Engineer: The target is the bacterial microcompartment shell protein PduB from Limosilactobacillus reuteri, in its circularly permuted BMC domain.

Target sequence: KAGHLELQFTARAAGAAHLGLGAVEGKAFGLICGCPSGIGVVMGDKALKTAGVEPLNFTSPSHGTSFSNEGCLTITGDSGAVRQAVMAGREVGLKLLSQF

Starting minibinder: SPLARPRLQFDAKDKQGRTRTLRVSYDEYEDEELSVEDLEVELENGEIVSFSELSDEEQEEVREQIRQMQ

Predicted structure:
């Protein structure tokens, strides 16, 4: 398989590592990442269109903020919404990987 | 190699009824079912414990959190 996904869901952000990624203390945090980066872009778009979450950051090689072949979206919001967004990104990411 | 590596973090009550944070990471493969009972769980202090060492409430929460991500 030429690519992979990384997914994170934190129900309540509180630790320094999550807060250093821009997470909001007390809110949920999600990370939606796809390799190659084009998969990550599609996953992130689906996630933001699926649920009312706030985007924190997006990195990819084509935007000069990533040193890997990954596209990564980080999000915050209500735990239900963040979970839905991460799941939506996962679903489309897995579908795209199956085509490789 | 795995298709995805989900990483989950959430709170649950330990054997003394006190809330603590659990971190669970697992790999997803195309044709392989996850065995939750074989997972190692990381505590906030970095300590690694096996699934069987968790309280009943923690074990149920791990299962529910993984189910919700499927």
């Amino acid at each position: 398989k030429a690519g992979h996904l990384e997914l994170q869901f934190t129900a309540r952000a509180a630790g320094a590592a999550h807060l250093g990624l821009g997470a909001v203390e007390g809110k949920a945090f999600g990370l939606i990442c796809g390799c190659p980066s084009g998969i990550g872009v599609v996953m992130g778009d689906k996630a933001l269109k699926t649920a009312g979450v706030e985007p924190l950051n997006f990195t990819s090689p084509s935007h000069g903020t990533s040193f890997s072949n990954e596209g990564c979206l980080t999000i915050t919001g209500d735990s239900g919404a963040v979970r839905q967004a991460v799941m939506a990104g996962r679903e489309v990411g897995l579908k795209l990987l199956s085509q490789f | 190699s795995p298709l995805a590596r989900p990483r989950l973090q959430f709170d649950a009550k330990d054997k003394q009824g006190r809330t603590r944070t659990l971190r669970v990471s697992y790999d997803e493969y195309e044709d392989e079912e996850l065995s939750v009972e074989d997972l190692e769980v990381e505590l906030e202090n970095g300590e690694i414990v096996s699934f069987s060492e968790l309280s009943d409430e923690e074990q149920e929460e791990v299962r529910e959190q993984i189910r919700q991500m499927q």

Analyst: Every structure and every effect on binding here comes from computation, not from measurement.

Engineer: Is p.Leu3Lys/p.Pro6Ile/p.Gln9Ile in the binder likely to strengthen binding?

Analyst: No, it is probably neutral, so the starting design stays the parent. These positions lie on the binder's first strand, which pairs with a target strand. Ile6 and Ile9 add packing against target Leu7 and Gln8, while position 3 loses its packing on target Lys1. Their backbone hydrogen bonds survive the new side chains.

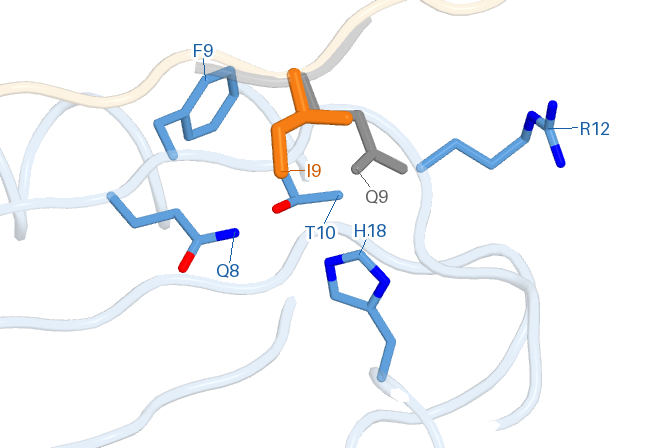
The p.Gln9Ile change near target Gln8, Thr10 and His18, with the old side chain gray, the new one orange and target residues blue. Only one of the repeated predictions is pictured each time, with dashes for its possible hydrogen bonds; the discussion ignores those that don't recur across predictions.

Engineer: Does p.Leu3Met/p.Ala4Ile/p.Asp11Trp gain or lose affinity relative to the parent?

Analyst: It loses a great deal of predicted affinity and is dropped. In the parent, Ala4 rests against target Leu5 and Asp11 forms a salt bridge with target Arg12. Tryptophan cannot supply that charge, but the variant has no reliable placement, and no single change can be blamed.

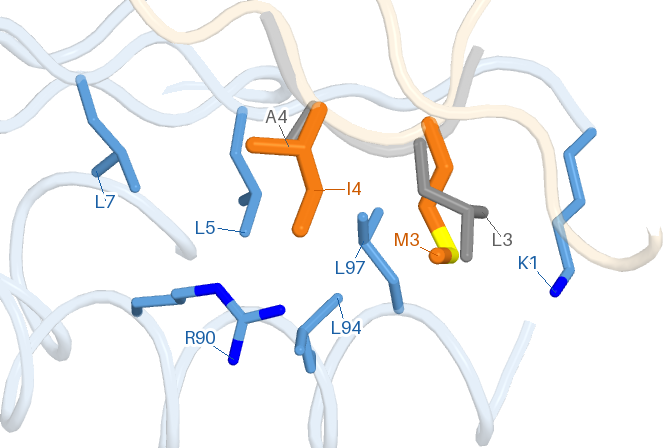
The p.Leu3Met/p.Ala4Ile changes near target Leu5, Leu7, Leu94 and Leu97.

Engineer: What does p.Leu8Gly do to binding?

Analyst: It sharply weakens predicted binding, so the parent stays. Binder Leu8 only grazes target Phe9, so its contacts don't explain why the variant finds no dependable pose. Glycine is flexible and favors strands poorly, so it may undermine the first strand or the fold behind it.

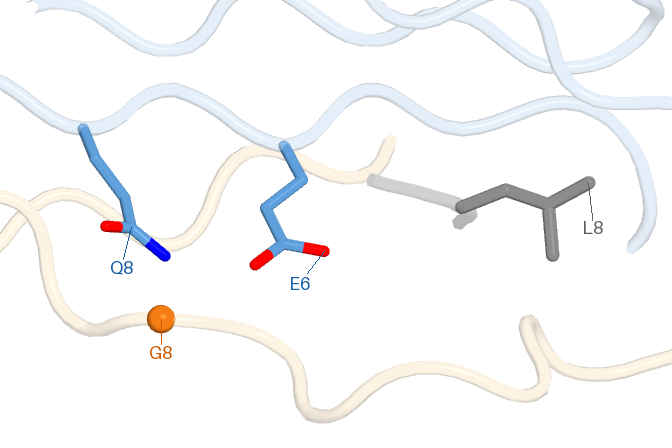
The p.Leu8Gly change near target Glu6 and Gln8, with the old binder laid onto the new pose.

Engineer: Is p.Thr21Tyr likely to strengthen binding?

Analyst: Yes, it is predicted to, and this variant becomes the parent. On the binder's second strand, Thr21 hardly reaches target Arg12, whereas the longer tyrosine hydrogen-bonds to that residue's backbone. Binder Gln9 also gains hydrogen bonds to target Thr10 and His18, and binder Met69 meets target Phe9, so some benefit may be indirect.

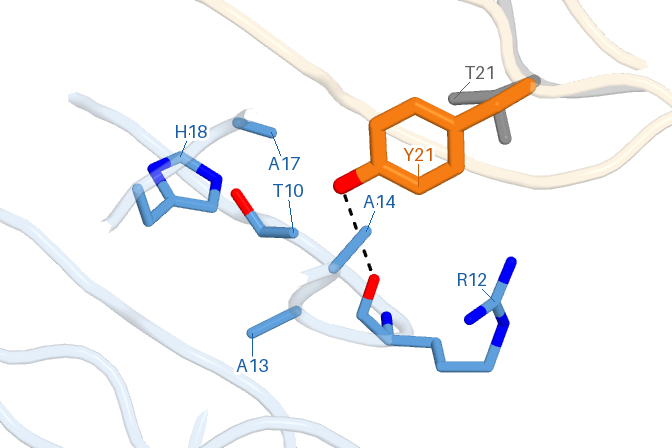
The p.Thr21Tyr change near target Thr10, Arg12 and His18.

Engineer: Does affinity rise or fall with p.Arg5Tyr/p.Pro6Val/p.Gln65Glu?

Analyst: Predicted affinity rises, and all three changes carry forward. Binder position 5 trades a salt bridge with target Glu6 for packing against it, and adds a backbone hydrogen bond to target Leu7. Val6, a better strand former than proline, settles against that same leucine. On the binder's helix, Glu65 turns a hydrogen bond with target Arg83 into a salt bridge. Any of these could contribute.

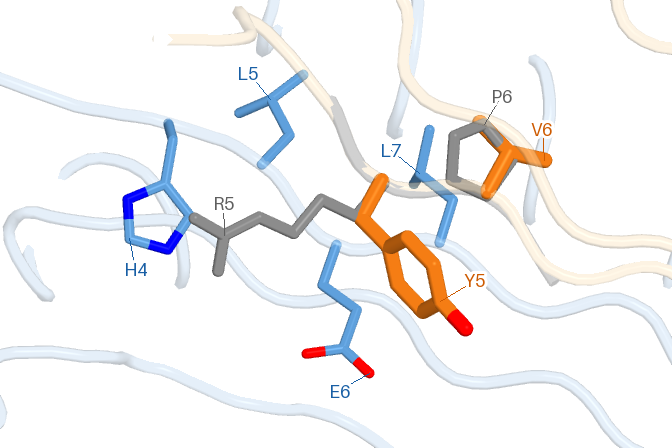
The p.Arg5Tyr/p.Pro6Val changes beside target His4, Leu5, Glu6 and Leu7.

Engineer: What does p.Ala4Val/p.Tyr21Leu/p.Glu30Ser do to binding?

Analyst: Nothing notable; modelled binding holds steady and the parent is kept. Val4 reaches target Leu7 as well as Leu5, while Leu21 loses the hydrogen bond to target Arg12. Binder loop residue 30 gives up only a faint contact with target Lys1. Gains and losses may cancel.

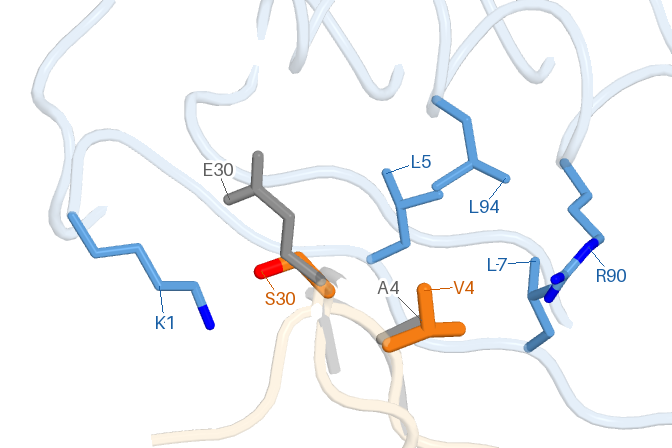
The p.Ala4Val/p.Glu30Ser changes with target Lys1, Leu5 and Leu7.

Engineer: Is p.Asp11Trp alone likely to strengthen binding?

Analyst: No, it is predicted to weaken it, so Asp11 stays. Tryptophan lies against target Arg12 but forfeits the salt bridge, and binder Met69 loses contact with target Phe9. This arginine appears to prefer an opposite charge to a large aromatic surface.

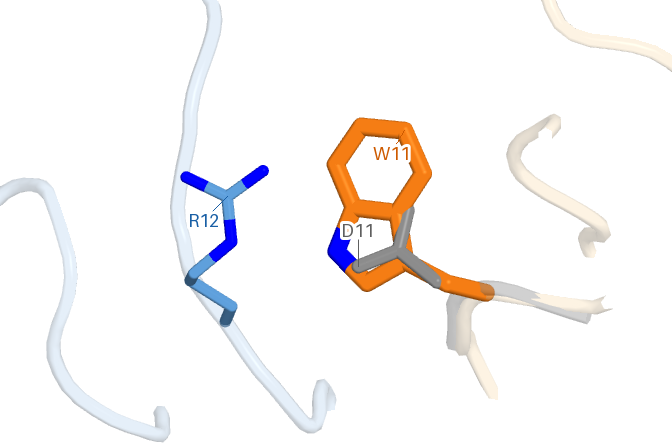
The p.Asp11Trp change beside target Arg12.

Engineer: Does p.Ala4Tyr/p.Leu8Met/p.Met69Gln gain or lose affinity?

Analyst: It loses heavily in the prediction and is discarded. The parent's Met69, on the helix, sits against target Phe9 and Val86, a hydrophobic patch that should suit polar glutamine less well. Tyrosine might also crowd target Leu5. Without a trustworthy pose for the variant, both ideas are conjecture.

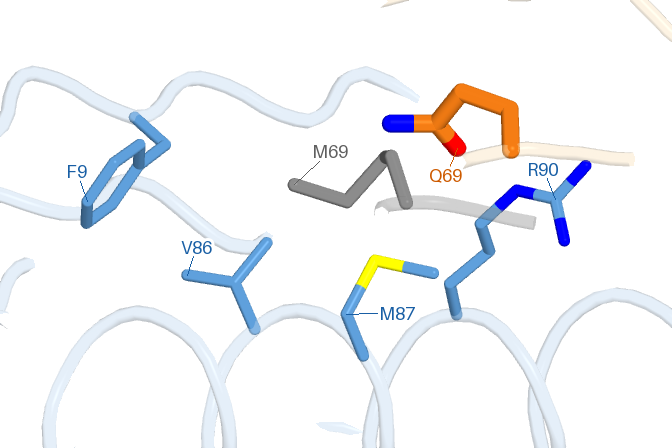
The p.Met69Gln change near target Phe9, Val86, Met87 and Arg90.

Engineer: How does p.Arg7Trp/p.Gln9Asn/p.Tyr21Trp affect binding?

Analyst: It slightly weakens computed binding, and the parent stands. Trp7 keeps the backbone pairing and adds contact with target Glu6, which binder Tyr5 lets go. The shorter Asn9 gains a hydrogen bond to target Gln8 but loses the one to His18. Trp21 covers target Thr10 and Arg12 without tyrosine's hydrogen bond. The added packing may not quite repay the lost polar contacts.

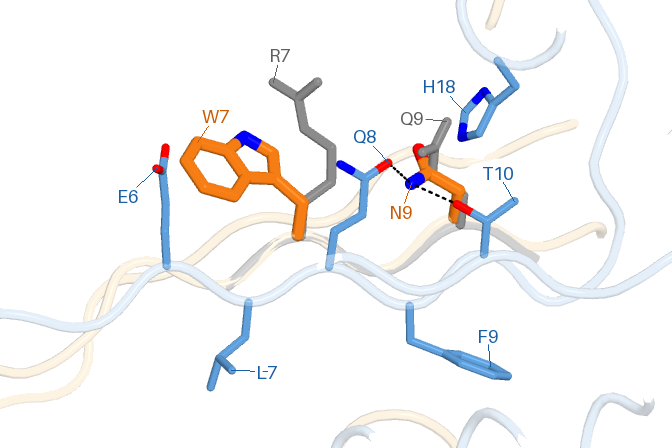
The p.Arg7Trp/p.Gln9Asn changes near target Glu6, Gln8, Thr10 and His18.

Engineer: Is p.Gln68Ala likely to strengthen binding?

Analyst: No, the prediction is neutral, and Gln68 is retained. Alanine on the binder's helix still touches target Arg83 but cannot hydrogen-bond to it. That bond seems dispensable, perhaps because binder Glu65 already pairs with the arginine.

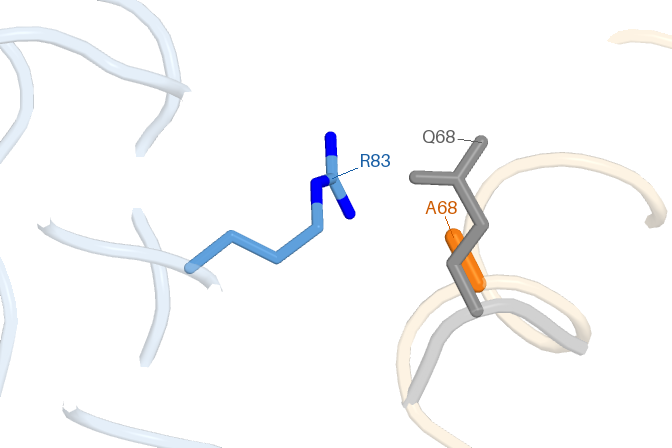
The p.Gln68Ala change beside target Arg83.

Engineer: Does p.Gln9Glu/p.Arg23Lys/p.Glu61Lys gain or lose affinity against the parent?

Analyst: It gains predicted affinity and becomes the new parent. Glu9 keeps the backbone pairing and the hydrogen bonds to target Thr10 and His18, and adds one to target Gln8. A carboxylate plausibly suits this cluster of hydrogen-bond donors. Binder positions 23 and 61 have no lasting target contact before or after, though they could help indirectly.

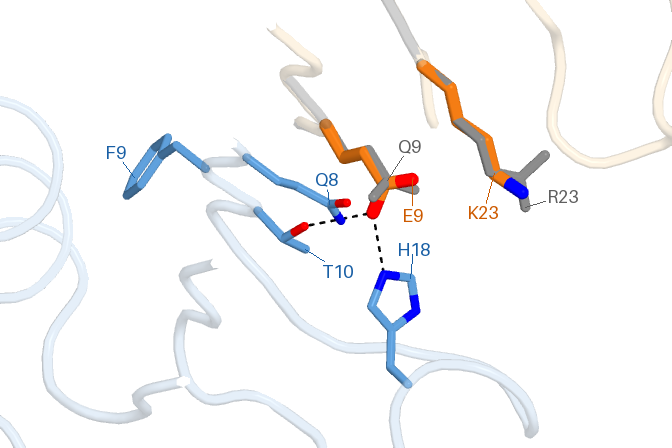
The p.Gln9Glu/p.Arg23Lys changes with target Gln8, Phe9, Thr10 and His18.

Engineer: What does p.Val6Ile/p.Tyr21Thr/p.Ser50Leu do to binding?

Analyst: Predicted binding hardly moves, so none of it is adopted. Ile6 sits more firmly against target Leu7, while Thr21 gives up the hydrogen bond and most contact with target Arg12. Binder loop residue 50 makes no persistent contact either way. Since tyrosine outperformed threonine when changed alone, better packing at position 6 may mask a loss here.

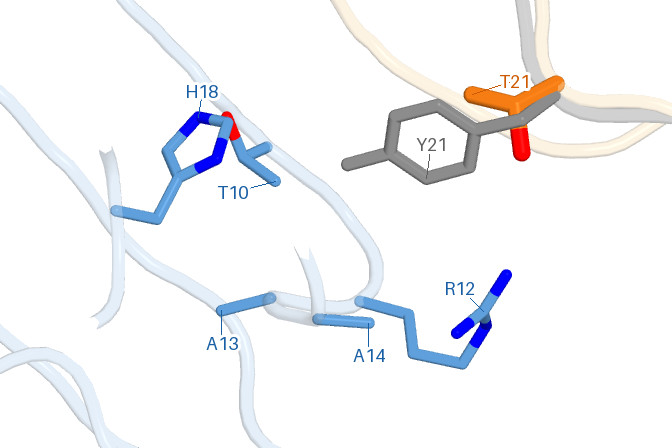
The p.Tyr21Thr change near target Thr10, Arg12 and Ala14.

Engineer: Is p.Glu9Gln likely to strengthen binding?

Analyst: No, it is expected to weaken it slightly, so Glu9 stays. Glutamine still bonds to target Thr10 and His18 but loses target Gln8, and binder Tyr21 no longer rests on target Arg12. This reversal isolates position 9 and supports a modest benefit from glutamate itself.

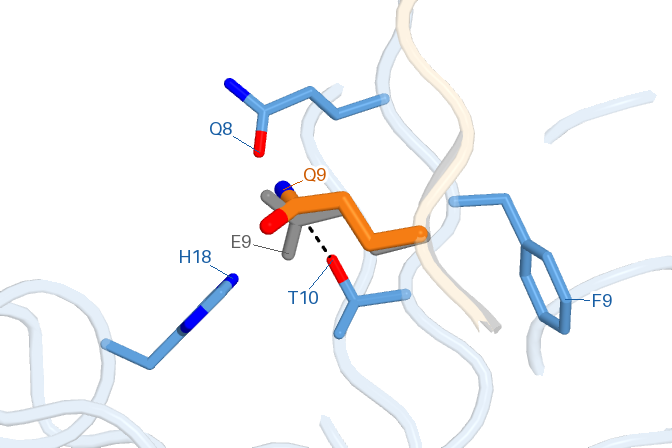
The p.Glu9Gln change near target Gln8, Thr10 and His18.

Engineer: Does p.Leu3Asn/p.Ala4Trp/p.Asp11Gln gain or lose affinity?

Analyst: It suffers a large predicted loss and is set aside. The parent's Leu3 nestles against target Leu94 and Leu97, Ala4 meets target Leu5, and Asp11 pairs with target Arg12. The variant removes a hydrophobic side chain, adds bulk and erases a charge all at once. It cannot be placed with confidence, so the cause stays open.

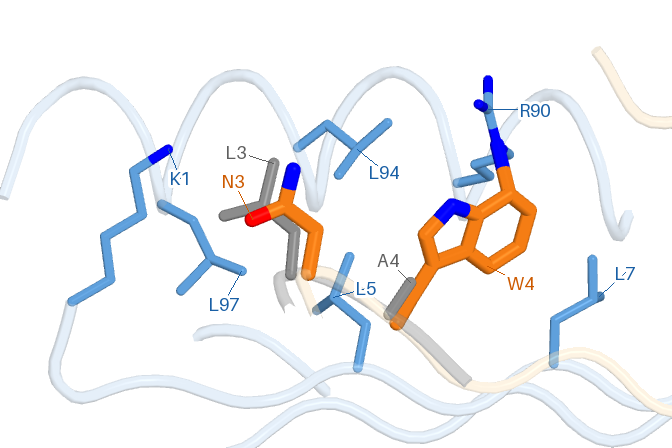
The p.Leu3Asn/p.Ala4Trp changes near target Leu5, Leu94 and Leu97.

Engineer: Which design comes out best overall?

Analyst: The one carrying p.Arg5Tyr/p.Pro6Val/p.Gln9Glu/p.Thr21Tyr/p.Arg23Lys/p.Glu61Lys/p.Gln65Glu. It is predicted to bind far better than the start, with a confidently modelled interface.

Its sequence: SPLAYVRLEFDAKDKQGRTRYLKVSYDEYEDEELSVEDLEVELENGEIVSFSELSDEEQEKVREEIRQMQ

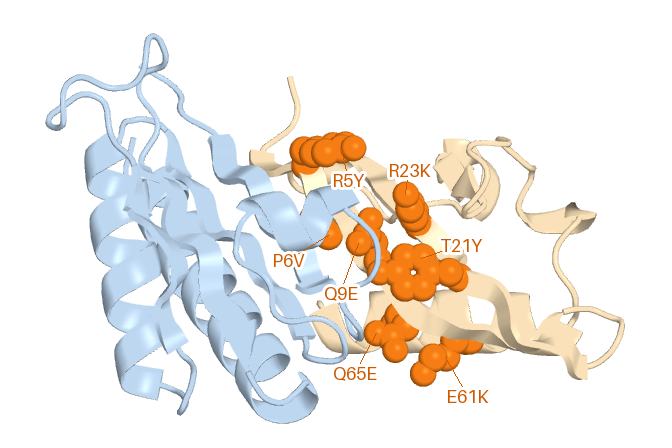
The whole final complex, with the target pale blue, the binder pale orange and side chains that differ from the start as orange spheres.

Engineer: What does this target want from a binder?

Analyst: The predictions favor a strand whose positions 3, 5, 7 and 9 pair with the target backbone from Leu5 to Ala11. Around it, they favor binder Glu9 facing target Gln8, Thr10 and His18, with binder Asp11 and Tyr21 at target Arg12, although tyrosine can be replaced without net cost in some combinations.

The best model also sets acidic binder Glu28 and Glu65 against target Arg90 and Arg83. Hydrophobic binder Leu3 covers target Leu94 and Leu97, and binder Met69 covers target Val86 and Met87. None of these is tested alone. Binder position 6 accepts valine or isoleucine, and position 68 manages with alanine.

The predictions argue against glycine at binder position 8 and against trading away the acid at 11. Position 4 looks safest as alanine or valine, since every variant with something larger there fares far worse, though always alongside other changes.